User: The target is tubulin-specific chaperone A from Anaeramoeba flamelloides.

Target sequence: MSNSVKQIRIKTGACKRLYKEKKYYEMEATKQENKIKELRNKNTDQYTINKQEEILQETRSMIPDCVNRLENYYEGLVELVENERENAEVNQTTQYKDALEIIEEVKQLFD

Starting minibinder sequence: GLSKKQEKAIRKEIKRLEKLKGQLKEVLAQAATNPDIDRDEVMYQLDKIDMARKRAELELRRAIQ

Here is the predicted structure of the unmutated complex.
Amino acid sequence: MSNSVKQIRIKTGACKRLYKEKKYYEMEATKQENKIKELRNKNTDQYTINKQEEILQETRSMIPDCVNRLENYYEGLVELVENERENAEVNQTTQYKDALEIIEEVKQLFD
Amino acid sequence: GLSKKQEKAIRKEIKRLEKLKGQLKEVLAQAATNPDIDRDEVMYQLDKIDMARKRAELELRRAIQ
């Protein structure tokens, strides 16, 4: 496996994992918001509500962290695929094709 | 929330991840003078470990609430 194909594989895997992690924390934040809403409807004490709000805020903070890390891998991956665009030894590999898919999937986050 | 056994397991995992992160940082520092060290692979592993630690820390905070 050439070094370019190896680097493409690594950055593709990183992008896929971080995008999945971002979606995971978005889902967890929504679940925590709904939990807090239910607790408020039950007239739960404010100390308990405050603790759940702290967890929500911490969960939300993971989202921009995932996006920042994803941006770094995304930019490196875009550069790699562009550099190899005319290289048949690389551009026909499954690694290159997988990279194009994840680039297309996440590009809207980085207009 | 979680059992004391589960809380202890999460704390142990956090310590393990912190130790591993420190070890990989030392390997990364060696990459400047050792061309046999794949810097990009080490940085990738560091990122995975850092995210795993943050996730474990969040789970711990949820467990002790």

All structures and outcomes here come from computational prediction, not from measurement.

The first trial mutates the binder's second helix with Y44->D and R62->K. Y44 packs against target I10 and A14, while R62 pairs with target E28 and touches I55. I need a binder predicted to be at least as good as the baseline, our best design so far. Does this clear that bar?

Reply: Yes, it is predicted to surpass it and becomes the baseline. D44 still touches target I10 and adds a salt bridge to R17, K62 keeps the arginine's contacts, and binder E41 now pairs with target K6. Acid probably suits this basic patch, though the two mutations are not separated.

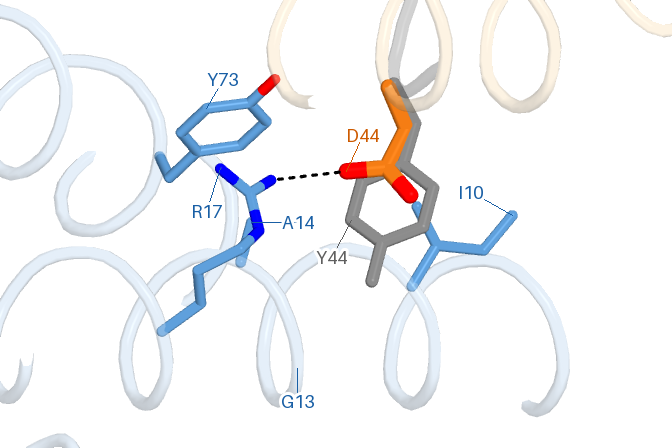
Y44->D near target I10, A14 and R17, with the old side chain gray, the new one orange and target residues blue. These views use one predicted model apiece and draw its polar contacts as dashes; some don't hold up in repeat predictions, and the text doesn't count them.

User: Binder R55 rests on target Y24, and L58 on target E58 and T59. Say whether R55->M with L58->V raises predicted binding.

Reply: It doesn't; it lowers it sharply. M55 lies against target E21, Y24 and Y25, but V58 only grazes Q32 and T59, and binder E41, D47 and M51 lose contacts. Losing arginine's charge near an acidic surface could matter, as could valine's shorter reach.

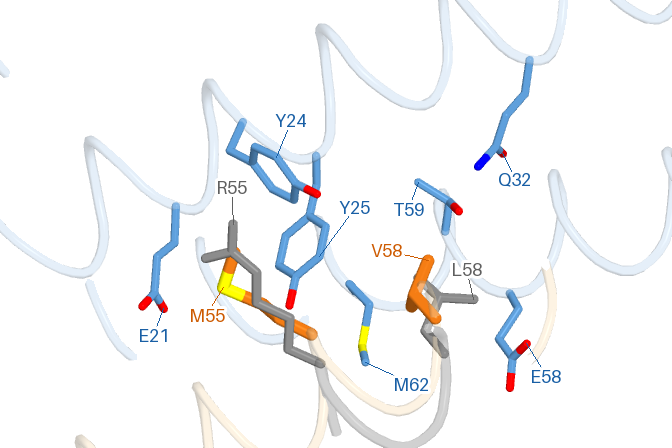
R55->M and L58->V with target E21, Y24, Y25, E58 and T59.

User: Binder D44 touches target I10 and pairs with R17. D47 pairs with target R17 and R69 and touches Y73. After D44->K and D47->P, does predicted binding go down?

Reply: Yes, a long way, and the binder cannot be placed reliably. Lysine would bring positive charge to a basic patch, and proline tends to break helices, so either could be responsible.

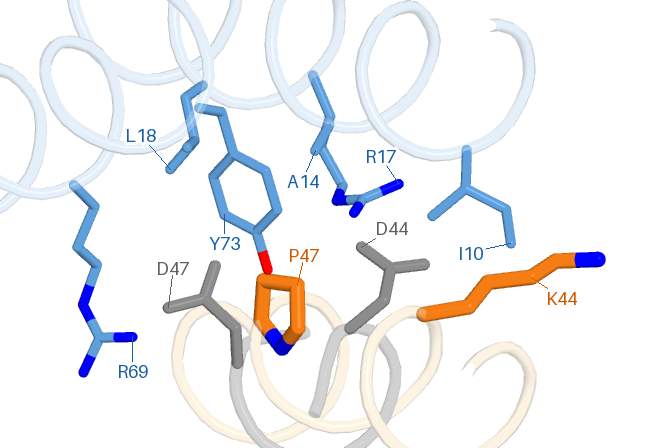
D44->K and D47->P with target I10, R17, R69 and Y73.

User: Binder R61 forms salt bridges with target E54 and E58, and the terminal Q65 lies against target K51 and I55. Do R61->G and Q65->E leave predicted affinity intact?

Reply: No, it drops. G61 hardly reaches target I55, and E65 trades its packing for a hydrogen bond to Q52. The lost contacts or glycine's poor helix propensity may explain this.

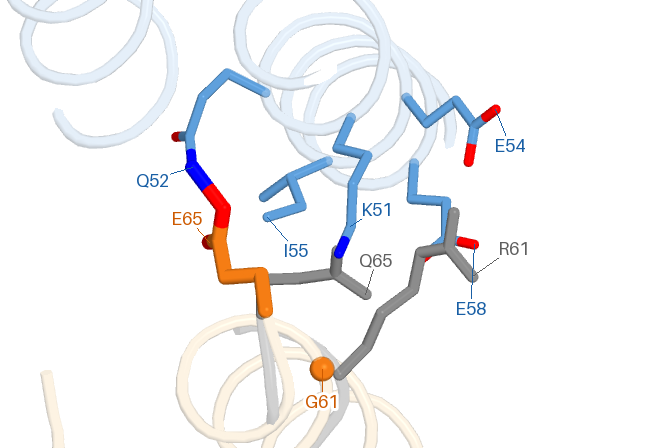
R61->G and Q65->E with target K51, Q52, E54, I55 and E58.

User: Binder M43 just brushes target Y73, and Q65 touches target K51 and I55. How would you characterise the impact of M43->E with Q65->F on the modelled bound state?

Reply: It is essentially unaltered, so the baseline stays. E43 remains peripheral, F65 packs against target Y47 and K51, and binder D40 loses its packing on target Q7. This looks like an even exchange.

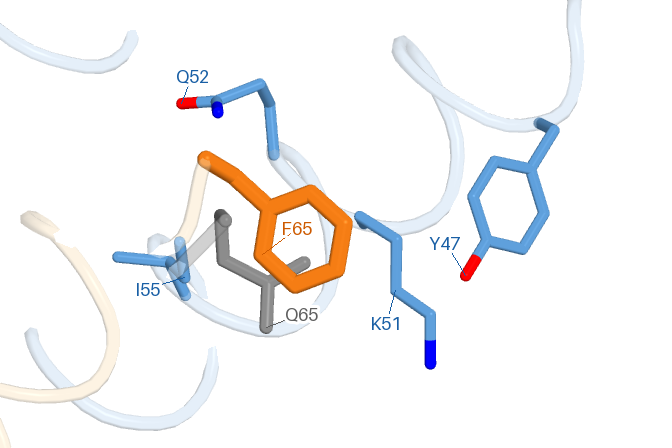
Q65->F with target Y47, K51, Q52 and I55.

User: Take R55->V alone, where the binder's arginine lies on target Y24. Is that predicted to be at least as good as the baseline?

Reply: No, it falls far short. V55 still touches target Y24, but binder E41, D47 and K54 lose contacts, and binder K48 and E59 sit near like charges. Touching the tyrosine is apparently insufficient; arginine's length and charge probably help seat the helix.

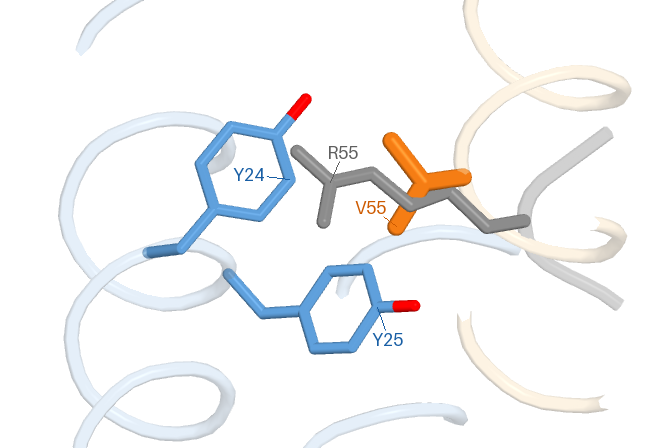
R55->V with target Y24 and Y25.

User: Binder E59 grazes target Y24, and Q65 packs against target K51 and I55. Say whether E59->T with Q65->E raises predicted binding.

Reply: It doesn't; it lowers it. T59 makes no lasting contact, and E65 keeps the glutamine's packing. Both trials containing Q65->E lose ground, which makes it a suspect, but it never appears alone and the contacts show no clear cause.

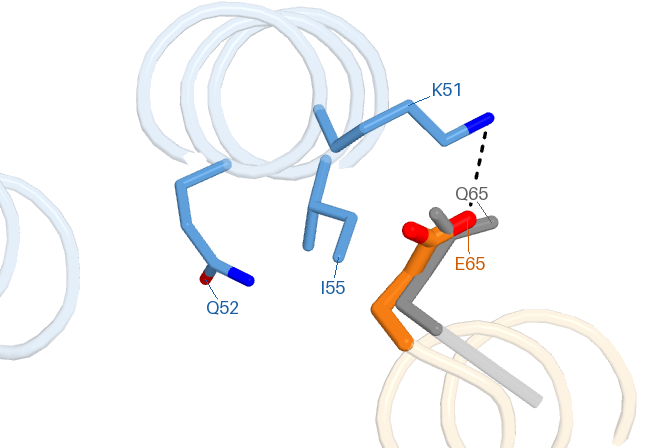
Q65->E with target K51, Q52 and I55.

User: K8, in the binder's first helix, has no persistent contact with the target. After K8->A, does predicted binding go down?

Reply: No, it goes up, and this becomes the baseline. A8 makes no lasting contact either, and binder E59 now sits near the like-charged target E28, so the contacts don't explain the gain. Alanine may favor the binder's helical fold.

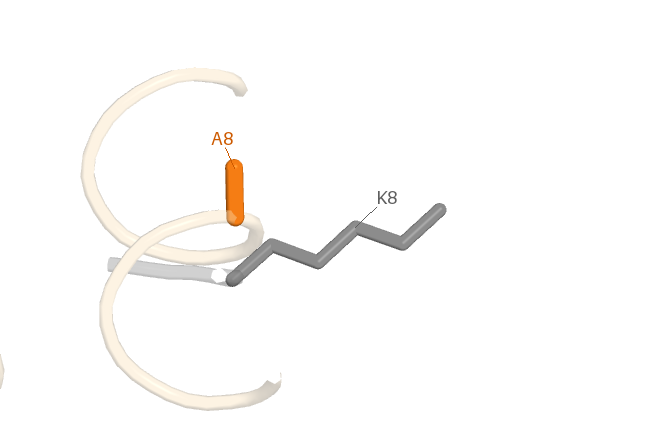
K8->A, with the old binder laid onto the new pose and no target residue close enough to draw.

User: In this baseline, binder R55 pairs with target E21 as well as resting on Y24. R61 pairs with target E54 and E58. Do R55->N and R61->Q leave predicted affinity intact?

Reply: No, it drops steeply, and the binder shifts position. N55 has no stable partner, and Q61 only skims target K35 and E38. Removing both positive charges probably loosens the hold on this acidic region.

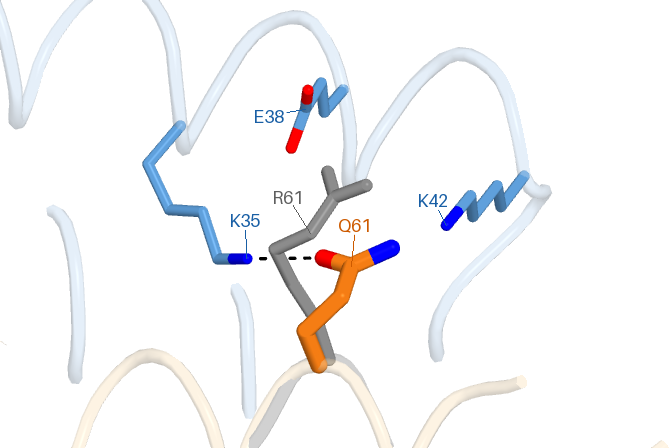
R61->Q with target K35, E38 and K42, the old binder laid onto the new pose.

User: Binder D36 is in a loop, with no lasting target contact. How does D36->K affect the modelled bound state?

Reply: It is about the same, and the baseline is kept. K36 also stays clear of the target, which probably explains why reversing the charge matters so little.

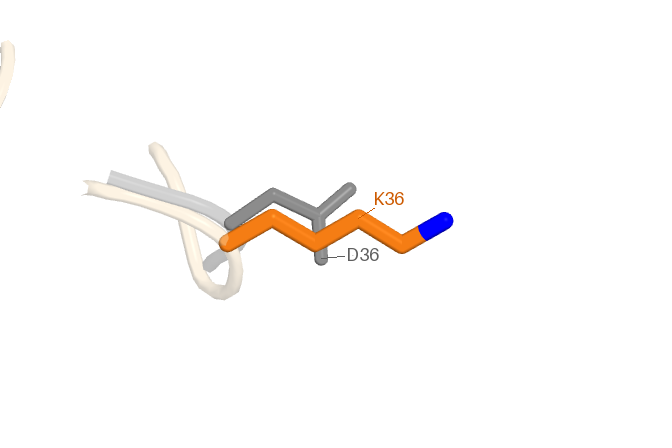
D36->K, with no target residue close enough to draw.

User: Binder R55 engages target E21 and Y24, while K62 pairs with target E28 and touches I55. Is R55->L with K62->H predicted to match the baseline or better?

Reply: No, it falls well short. L55 keeps target Y24, and H62 keeps I55 and hydrogen-bonds to Q32, but the salt bridges to E21 and E28 disappear. Those are the likely cost, and the earlier valine result suggests that losing R55 could suffice.

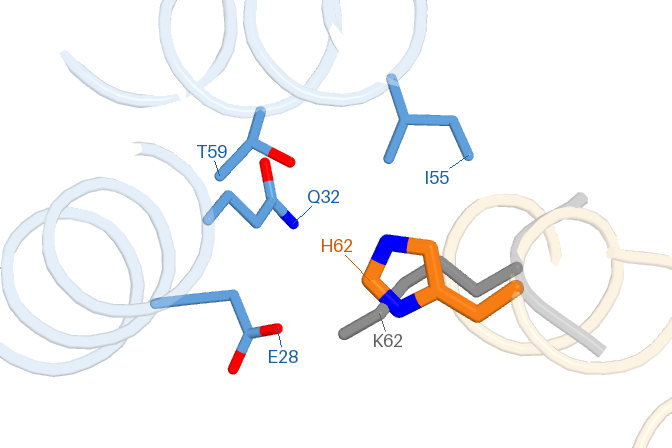
K62->H with target E28, Q32, I55 and T59.

User: Binder R61 bridges to target E54 and E58. Say whether R61->N alone raises predicted binding.

Reply: It doesn't; predicted binding is flat, and R61 stays. N61 hydrogen-bonds to target E58, so a neutral polar contact seems adequate. That points toward position 55 as the main problem in the R55->N, R61->Q pair.

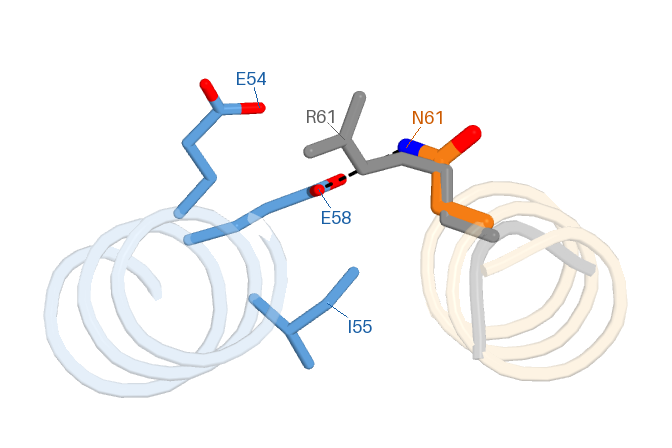
R61->N with target E54, I55 and E58.

User: Binder K48 lies against target R17. After K48->Y, does predicted binding go down?

Reply: Yes, it goes down. Y48 also packs against target R17, so the contacts offer no explanation. A bulky ring may fit less well than flexible lysine, even though it removes a positive charge beside an arginine.

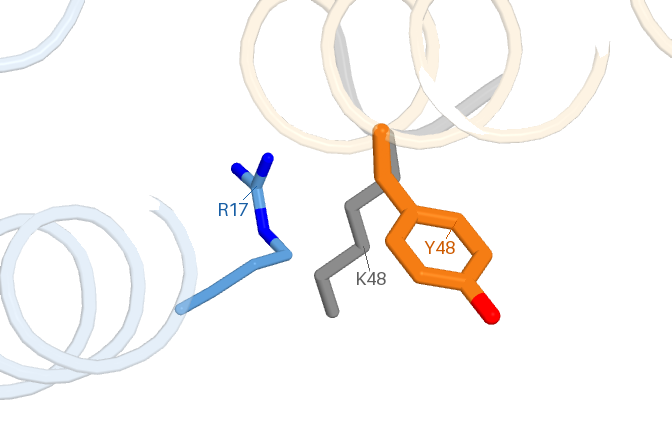
K48->Y with target R17.

User: Binder M43 grazes target Y73, and R61 pairs with target E54 and E58. Do M43->R and R61->H leave predicted affinity intact?

Reply: Yes, it is intact, and the baseline is unchanged. R43 remains marginal, while H61 touches target I55 and hydrogen-bonds to E58. Binder R55 adds a hydrogen bond to target Y24 and packing on Y25. Both mutated positions appear tolerant.

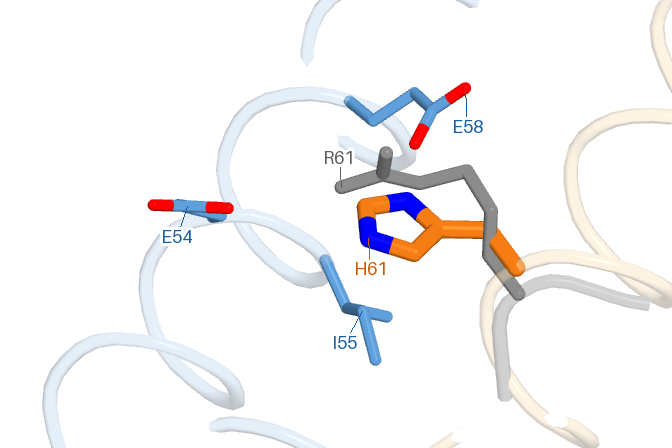
R61->H with target E54, I55 and E58.

User: Binder D40 hydrogen-bonds to target Q7. What impact does D40->N have on the modelled bound state?

Reply: It is practically unaltered, so D40 is retained. N40 keeps the hydrogen bond to target Q7, suggesting that the negative charge is dispensable.

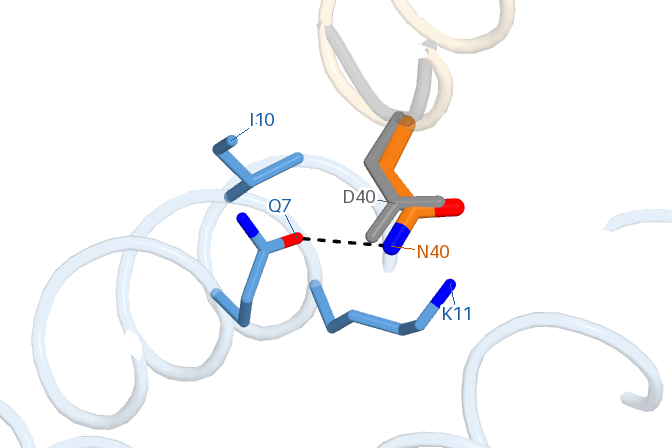
D40->N with target Q7, I10 and K11.

User: Binder D47 pairs with target R17 and R69 and touches Y73. Is D47->E predicted to be at least as good as the baseline?

Reply: Yes, it matches it without replacing it. E47 loses target R17, keeps R69 and adds a hydrogen bond to Y73. Binder E41 gains a salt bridge to target R9, and binder M51 moves from target R69 to R17. These exchanges seem to balance.

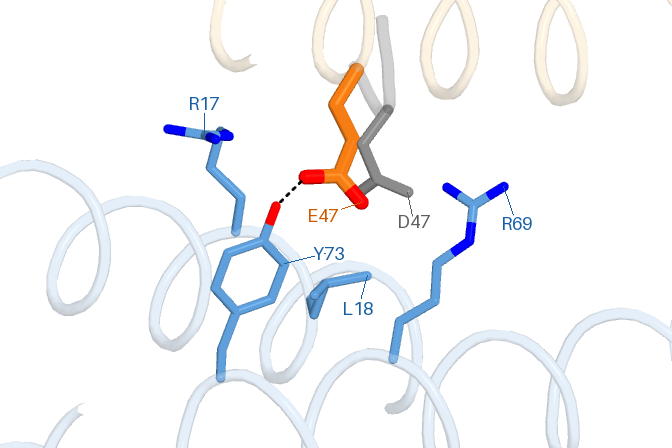
D47->E with target R17, L18, R69 and Y73.

User: Binder E41 pairs with target K6, and R55 engages target E21 and Y24. Say whether E41->Y with R55->Q raises predicted binding.

Reply: It doesn't; it lowers it greatly. Y41 only brushes target I10, and Q55 packs against and hydrogen-bonds to Y25. Both residues give up their salt bridges. The result fits a need for R55, though E41->Y may contribute.

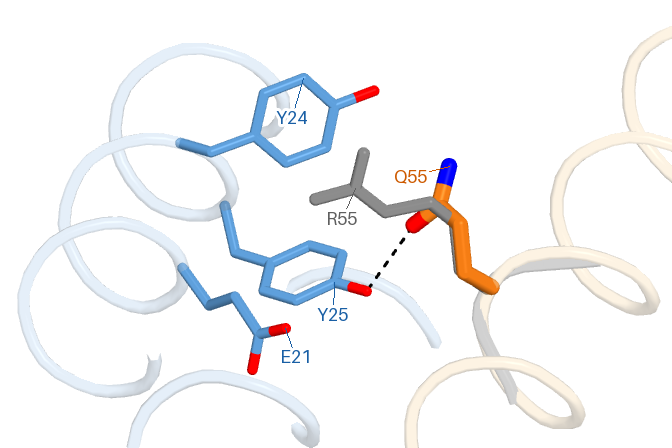
R55->Q with target E21, Y24 and Y25.

User: Binder D47 contacts target R17, R69 and Y73, and Q65 lies against target K51 and I55. After D47->L and Q65->F, does predicted binding go down?

Reply: No, it goes up, and both mutations are carried forward. L47 gives up the salt bridges and packs against target A14, L18 and Y73. F65 touches target K51 and makes a backbone hydrogen bond to Q52, while binder E41 gains target R9 and I10. Leucine filling a hydrophobic patch is a plausible cause, since Q65->F brought no gain alongside M43->E, but neither mutation is isolated.

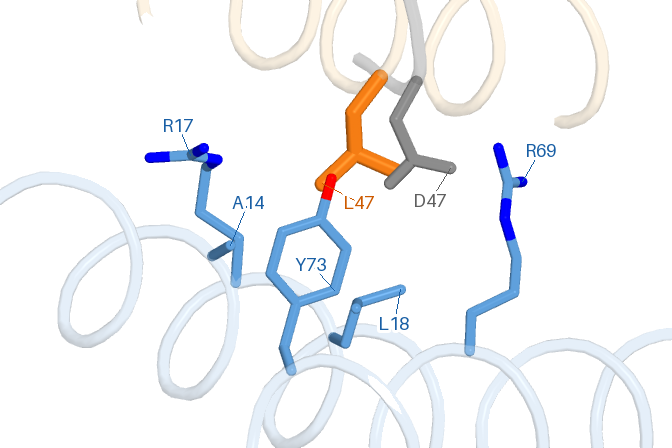
D47->L with target A14, R17, L18, R69 and Y73.

User: Which design is best overall, and what does this target want from a binder?

Reply: The best carries K8->A, Y44->D, D47->L, R62->K and Q65->F. It is predicted to bind far better than the start, with a confidently modelled interface.

Its sequence is: GLSKKQEAAIRKEIKRLEKLKGQLKEVLAQAATNPDIDRDEVMDQLLKIDMARKRAELELRKAIF

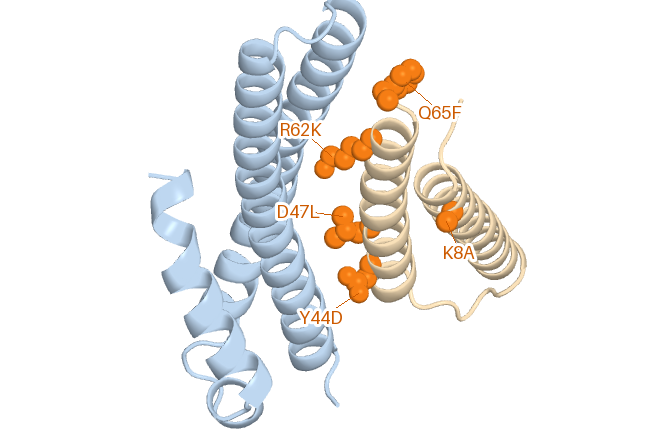
The whole final complex, with the target pale blue, the binder pale orange and side chains that differ from the start as orange spheres.

The predictions favor a long helix whose charges complement the target's. At one end and toward the middle, binder D38, E41, D44 and D50 meet target K6, R9, R17 and R69, respectively. Further along, binder K54, R55 and K62 meet target D65, E21 and E28. Hydrophobic side chains fill in between: binder L47 against target A14, L18 and Y73, M51 against R17, L18 and E21, and L58 against Y25, E58 and T59. Several of these binder positions are never varied, so their roles rest on the modelled structure.

The strongest preference is for arginine at binder position 55, beside target E21 and Y24. Every variant replacing it fares far worse, although only valine is tried alone. The predictions also favor alanine at binder position 8 and lysine over tyrosine at 48. Binder positions 36 and 43 look permissive, and neutral hydrogen-bonding side chains suffice at 40 and 61.

On the weaker evidence of paired mutations, the predictions argue against lysine at binder position 44, proline at 47, valine at 58, glycine at 61 and glutamate at 65.